User: A tryptophan on one of its strands is the most distinctive residue at this site on a DUF2288 domain-containing protein from Pseudomonadota. Here it is with a 68-residue minibinder.

Target: MTNPKEILRAKVNLETAQMQWREMQRYFASGAAIFVAPELDLVETAYQMSEDNAPLISQWMAAGQFGKVTDEQAQVWWDADAVLWAVVVSPWVLVQPAGDDN

Starting binder: MSKKLSKEEAKELFYELAGEGYEYSEASVEIVVQMIEEMSEEETKEFLMENFGVSEEVAEAFVAEYYA

Backbone model:
């Protein structure tokens, strides 16, 4: 049997895109932009949000791995003209640094 | 100065307001109550209106209770 959750996770992976931070200012200004720490899997994070896994989301927020993009971080990304991985889990837009290596 | 509701009280308030024609996931409610802990009253009002499509009237009702 095909696992429906694996199909949904694959769909989230296909919907993940690189976007310039300077193109995302309306999401940052409104508070819809959510920082996802590099140690988390962005696709898995988006999947768990779409499954309404509130306890896991709360756990990540308590650990500082998921939360509001700070003004300091936003300025750093703006100055660098950064490109981030982004995925929409309405009404939120999850953003994750691409990292320094490939 | 202003007294903020506990996280649980804020969640109950948000669910009460969401019953006015707005449906929000439990995960989204968790995110909202966490994010507003560091916001001012005006920031919270704007945040709710921008991200959840609530009317100014609903947002004002929330902040009036949250910051009472």
């Amino acid at each position: 049997m095909t696992n429906p959750k694996e199909i949904l996770r694959a769909k989230v992976n296909l919907e993940t895109a690189q976007m310039q931070w300077r193109e995302m200012q309306r999401y940052f200004a409104s508070g819809a932009a959510i920082f996802v720490a590099p140690e988390l899997d962005l696709v898995e994070t988006a999947y768990q949000m779409s499954e309404d896994n509130a306890p896991l989301i709360s756990q990540w927020m308590a650990a500082g791995q998921f939360g509001k993009v700070t003004d300091e971080q936003a300025q750093v990304w703006w100055d660098a003209d950064a490109v981030l991985w982004a995925v929409v889990v309405s009404p939120w837009v999850l953003v994750q640094p691409a990292g320094d290596d490939n | 100065m202003s007294k903020k509701l506990s996280k649980e009280e804020a969640k109950e308030l948000f669910y009460e307001l969401a019953g006015e024609g707005y449906e929000y996931s439990e995960a989204s409610v968790e995110i909202v109550v966490q994010m507003i802990e560091e916001m001012s009253e005006e920031e919270t009002k704007e945040f709710l209106m921008e991200n959840f499509g609530v009317s100014e009237e609903v947002a004002e009702a929330f902040v009036a209770e949250y910051y009472a």

How do they meet?

Model: Every structure and binding outcome here is computed, not measured. The binder's second helix lies across the target's Trp92, Ile34, Phe66 and Met61, with its first turn hydrogen bonding to the target's Asp52. The third helix reaches the target's Ser30, Gly31, Pro91 and Trp92.

User: If we make the binder swap Ala27Ser, do we lose affinity?

Model: No, predicted affinity is kept. Ala27 bonds through its backbone to the target's Asp52 and rests against Ala54. Serine keeps that bond, and its hydroxyl reaches Asp52 and the Ala54 backbone, for no net gain. The starting design remains the running best.

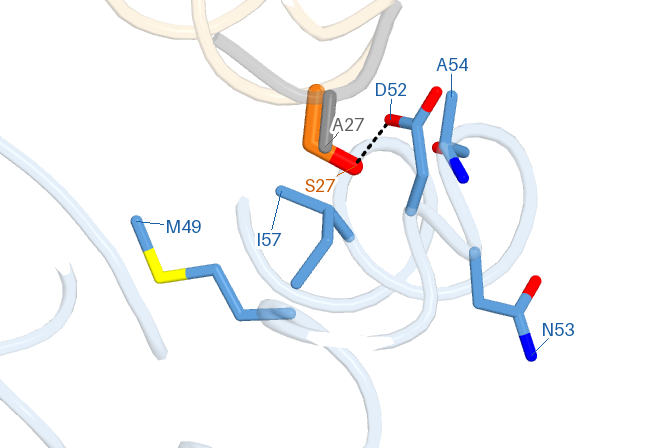
Ala27Ser near Asp52 and Ala54, with the old side chain gray, the new one orange and target residues blue. The close-ups each come from a single predicted structure, whose polar contacts are dashed; the discussion ignores those that don't recur across predictions.

User: Does Glu38Asp weaken or strengthen the association?

Model: Neither, in the prediction. Neither acid makes a lasting target contact from this loop, and the swap is set aside.

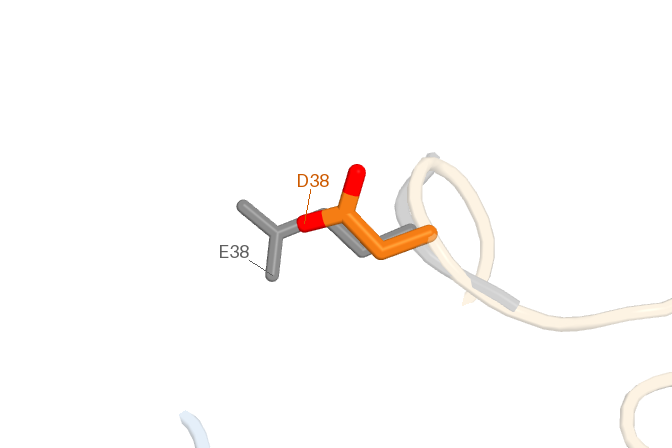
Glu38Asp, with no target residue close enough to draw.

User: Does combining Met1Gly, Gln34Met, Glu38Asp and Phe52Leu cost us any binding?

Model: No, it gains predicted binding, and all four enter the running best. Met34 keeps glutamine's contact with the target's Met61, a suitably nonpolar partner, and adds Gly67. Asp38 now forms a salt bridge with the target's Lys68. Leu52 only grazes the target's Pro91 and Trp92, where phenylalanine lay against both, and position 1 stays out of contact. No single swap can take the credit.

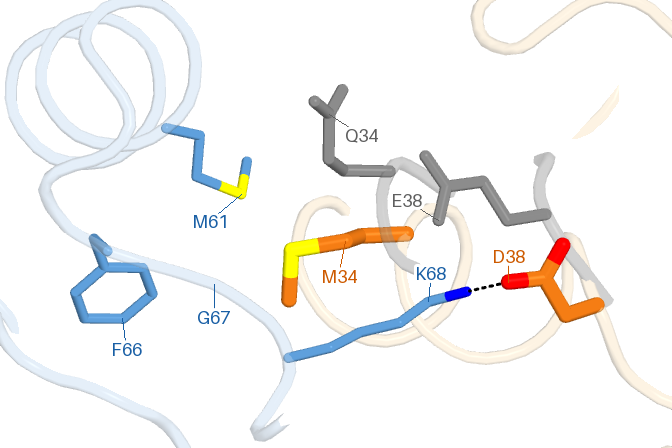
Gln34Met and Glu38Asp near the target's Met61, Gly67 and Lys68.

User: Explain whether Glu50Asp gains or loses affinity compared with the running best.

Model: Neither; modelled affinity is conserved. Glu50 only brushes the target's Ser30, so the shorter aspartate probably gives up little by losing touch. Glu50 stays.

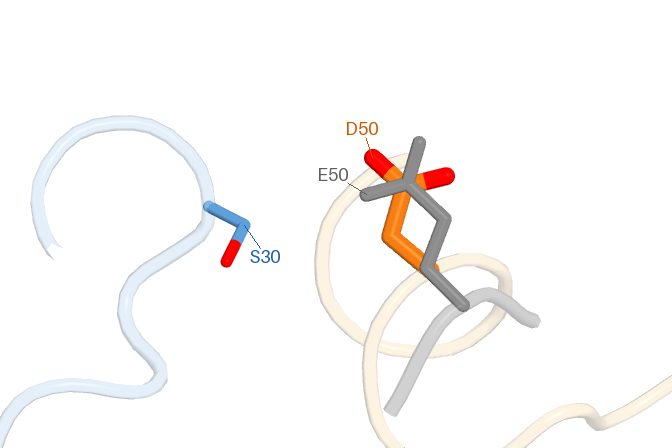
Glu50Asp beside the target's Ser30.

User: True or false: Ser28Met with Glu30Leu binds less tightly than the running best.

Model: False; predicted binding is roughly equal. Met28 gives up serine's hydrogen bond to the target's Trp92 but lies against that ring and Pro91. Leu30 settles against the target's Ala54, which glutamate only skimmed. Gains and losses may cancel, and neither swap is kept.

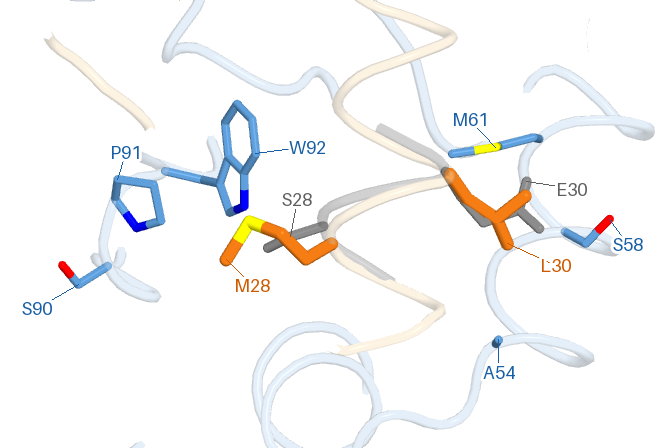
Ser28Met and Glu30Leu near the target's Ala54, Pro91 and Trp92.

User: If we make Ala27Arg, Glu37Arg and Glu50Ser, do we lose affinity?

Model: Yes, predicted affinity falls sharply, so all are dropped. No reliable bound arrangement emerges to show new contacts. Glu37 and Glu50 had little or no target contact, whereas Ala27 sat close against the target's Asp52. Crowding by arginine there is a plausible cause, though this trial does not isolate it.

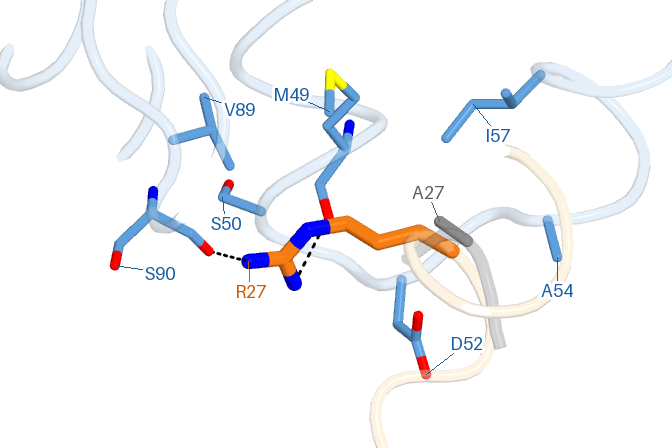
Ala27Arg near the target's Met49, Asp52 and Ala54.

User: Do Glu26Thr, Phe47Gln and Asn51His together weaken or strengthen the association?

Model: They are predicted to do neither. Thr26 keeps the backbone bond to the target's Asp52 and replaces a like-charge pairing with a side-chain hydrogen bond. Gln47 trades phenylalanine's contacts with the target's Gly31 and Trp92 for a bond to the Ser30 backbone. His51 retains asparagine's bond to that backbone and adds contact with Ala32, Pro91 and Trp92. The binder's Ile31, however, loses the target's Ile34 and Met49. None is carried forward.

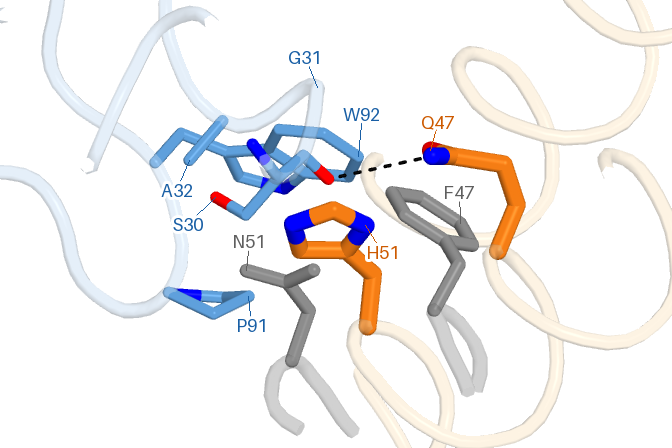
Asn51His and Phe47Gln near the target's Ser30, Pro91 and Trp92.

User: Does the set Ala27Tyr, Val32Glu, Asp38Gln and Phe47Thr cost us anything?

Model: Yes, much of the predicted binding is lost, and the set is discarded. The complex is too uncertain to read, but several causes are possible. Tyrosine adds bulk beside the target's Asp52, glutamate puts charge where valine touched Trp92, threonine removes a ring from beside Trp92, and glutamine cannot form the salt bridge to Lys68.

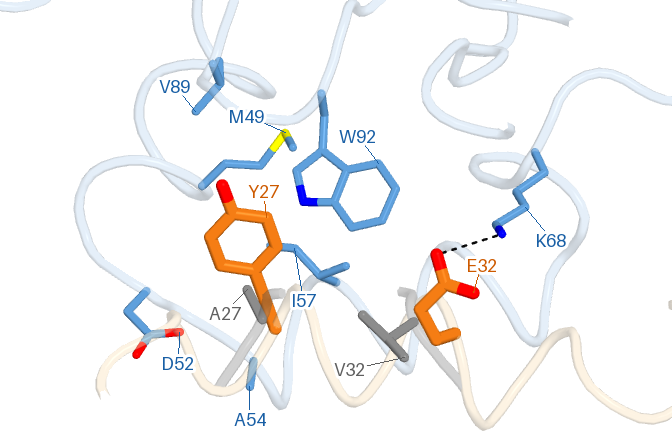
Ala27Tyr and Val32Glu near the target's Asp52, Ala54 and Trp92.

User: Explain whether Asp38Glu with Glu50Arg gains or loses affinity.

Model: Neither; computed affinity is conserved. Glu38 loses the salt bridge and only brushes the target's Lys68. Arg50 reaches further than glutamate, lying against the target's Ser30 and bonding to its backbone, which may compensate. The running best stands.

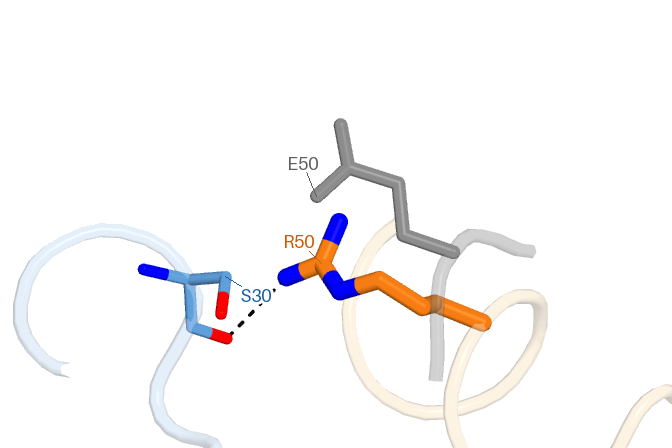
Glu50Arg beside the target's Ser30.

User: True or false: Glu30Leu, Met35Tyr, Asp38Asn and Phe47Tyr together make binding less tight.

Model: True, as modelled, so none is kept. Leu30 meets the target's Ala54 and Met61. Tyr35 keeps methionine's contact with the target's Lys68, adds Gly31 and bonds to the Ala33 backbone. Tyr47 bonds to the target's Gly31 backbone but leaves Trp92, while neutral Asn38 loses the salt bridge. The new hydrogen bonds apparently do not make up for what is lost.

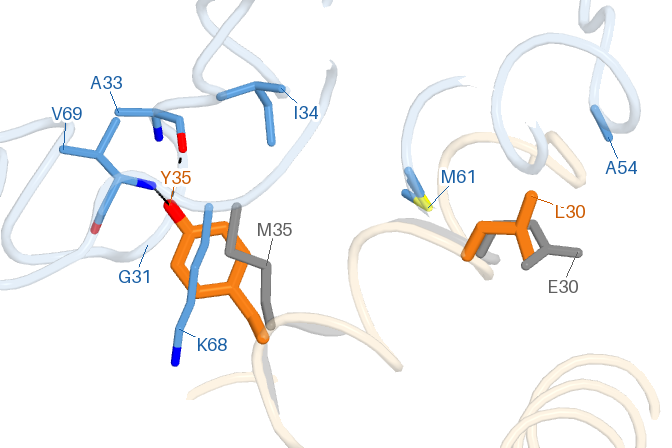
Met35Tyr and Glu30Leu near the target's Ala33, Ala54, Met61 and Lys68.

User: If we make Glu26Arg, Ala27Leu and Asp38Glu, do we lose affinity?

Model: Yes, predicted affinity drops steeply, with no dependable bound structure, and the swaps are rejected. Glu38 was tolerated earlier, which points toward positions 26 and 27, whose backbones bonded to the target's Asp52. Arginine, tyrosine and leucine at 27 all accompany large losses, while serine does not. That suggests limited room, although each bulky residue came with other swaps.

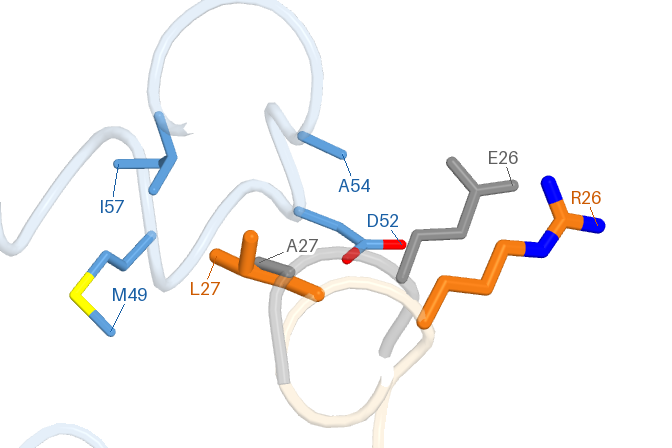
Ala27Leu and Glu26Arg near the target's Asp52 and Ala54.

User: Does Asp38Pro with Phe47Leu weaken or strengthen the association?

Model: Neither, by prediction, and the running best is unchanged. Pro38 gives up the target's Lys68, and Leu47 leaves Gly31 and Trp92, just grazing Ser30. The binder's Met35 and Asn51 pick up contact with Trp92, perhaps filling in. Neither the salt bridge nor the Phe47 ring looks indispensable.

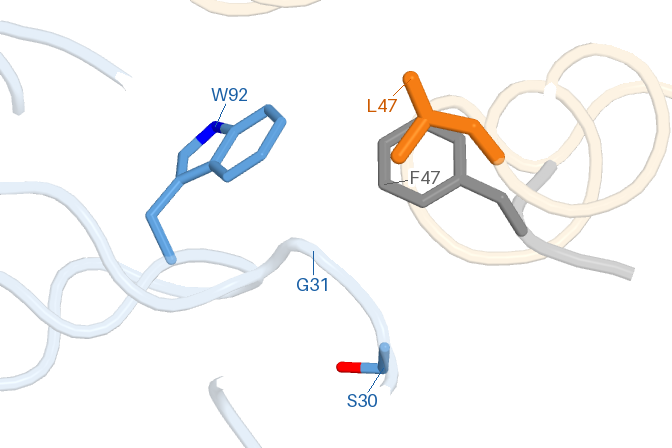
Phe47Leu near the target's Ser30, Gly31 and Trp92.

User: Do Gly21Tyr and Glu30Leu cost us any binding?

Model: No, they gain predicted binding and join the running best. Leu30 lays a nonpolar side chain against the target's Ala54 and Met61, which glutamate hardly reached, and the binder's Leu52 closes onto Trp92. Position 21 makes no steady contact before or after. Leu30 suits its surroundings, but earlier combinations containing it brought no gain, so Tyr21 may matter indirectly.

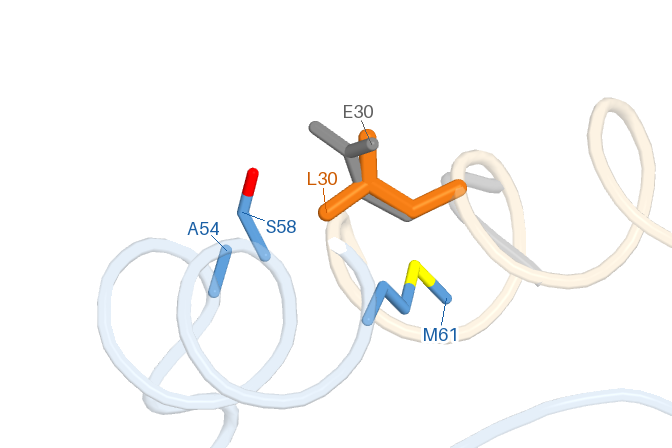
Glu30Leu near the target's Ala54, Ser58 and Met61.

User: Explain whether Leu52Phe gains or loses affinity.

Model: It loses predicted affinity, so Leu52 stays. Both side chains touch the target's Trp92, and the contacts do not explain the difference. This lone swap does show that leucine is favored over the original phenylalanine in the current design.

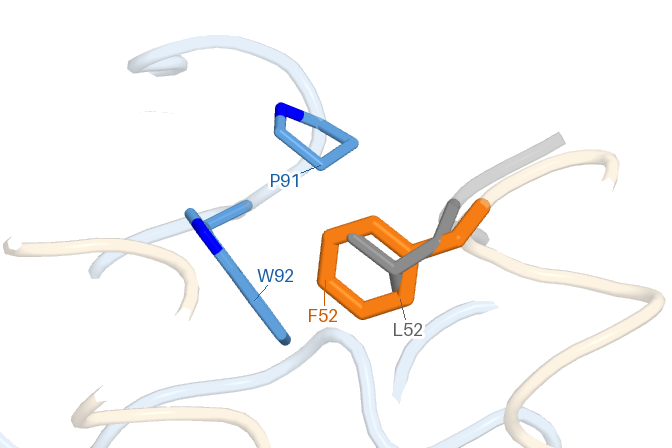
Leu52Phe beside the target's Pro91 and Trp92.

User: True or false: Met35Phe binds less tightly than the running best.

Model: True in the prediction, and Met35 is retained. Phenylalanine keeps the contacts with the target's Gly31 and Lys68 and even adds a bond from its backbone to Lys68, so the contacts give no clear cause. Tyrosine here also belonged to a weaker variant, suggesting that a flexible chain fits better than a rigid ring.

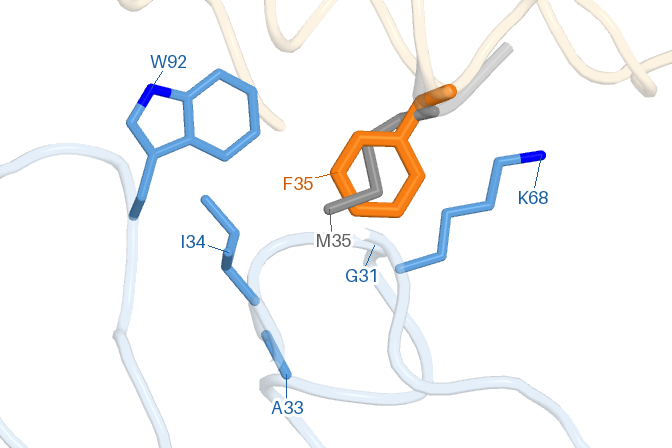
Met35Phe near the target's Gly31, Lys68 and Trp92.

User: If we make Ser2Pro, do we lose affinity?

Model: No, we gain it in the model, and Pro2 enters the running best. Neither residue has a steady target contact, so the interface offers no explanation. Proline might restrain the binder's N-terminal loop.

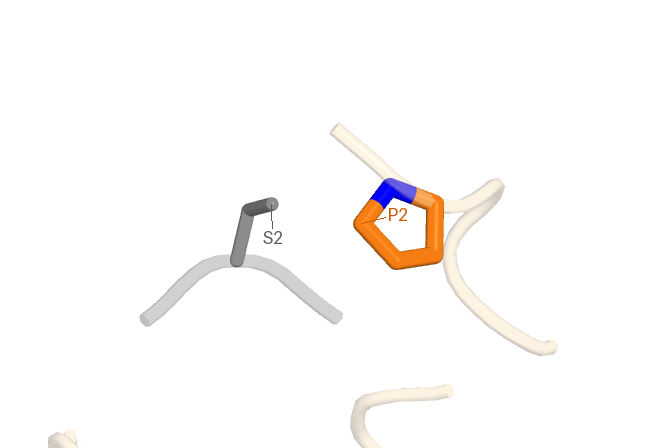
Ser2Pro, with the old binder laid onto the new pose and no target residue close enough to draw.

User: Do Lys7Glu, Tyr22Gln and Ala27Ser weaken or strengthen the association?

Model: They strengthen the predicted association, and all are kept. Ser27 preserves alanine's backbone bond to the target's Asp52 and adds a hydroxyl bond to it. Positions 7 and 22 stay out of contact. Ala27Ser alone made no difference in the starting design, so the gain may depend on its companions or on the swaps adopted since.

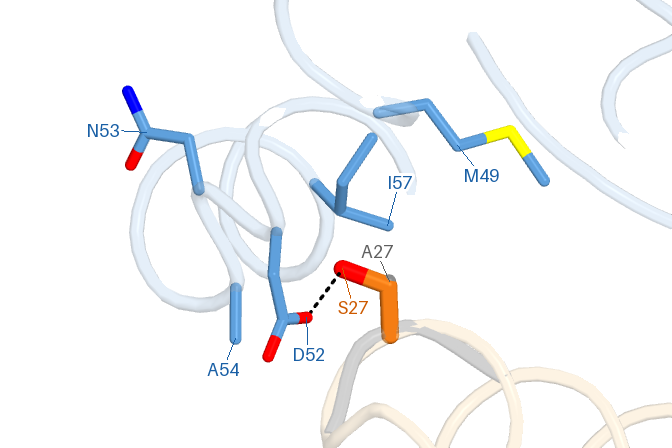
Ala27Ser near the target's Asp52, Asn53 and Ala54.

User: Which design is best overall, and what does this target want?

Model: The design from that trial is best, with a confidently modelled interface and far better predicted binding than the start. It carries Met1Gly, Ser2Pro, Lys7Glu, Gly21Tyr, Tyr22Gln, Ala27Ser, Glu30Leu, Gln34Met, Glu38Asp and Phe52Leu.

Final binder: GPKKLSEEEAKELFYELAGEYQEYSESSVLIVVMMIEDMSEEETKEFLMENLGVSEEVAEAFVAEYYA

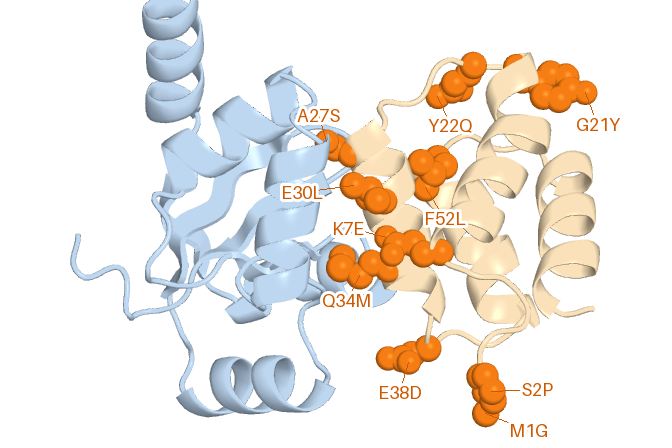
The whole final complex, with the target pale blue, the binder pale orange and side chains that differ from the start as orange spheres.

The predictions favor a mostly nonpolar surface around the target's Trp92, formed by the binder's Ile31, Val32, Phe47 and Leu52, with Ser28 supplying a hydrogen bond. Ile31 also reaches the target's Ile34, Met49 and Phe66, though it was never varied. The binder's Leu30 and Met34 cover the target's Met61, and Met35 lies against Gly31 and Lys68.

At the target's Asp52, they favor backbone bonds from binder positions 26 and 27, with a small residue such as serine or alanine at 27. The binder's Asn51 bonds to the target's Ser30 backbone and Asp38 pairs with Lys68, although positions 38, 47 and 50 tolerate some change.

They argue against aromatic rings at binder positions 35 and 52 and, with the cause less well isolated, against bulk at 27. Extra hydrogen bonds alone do not ensure better predicted binding, while a swap away from the interface can improve it.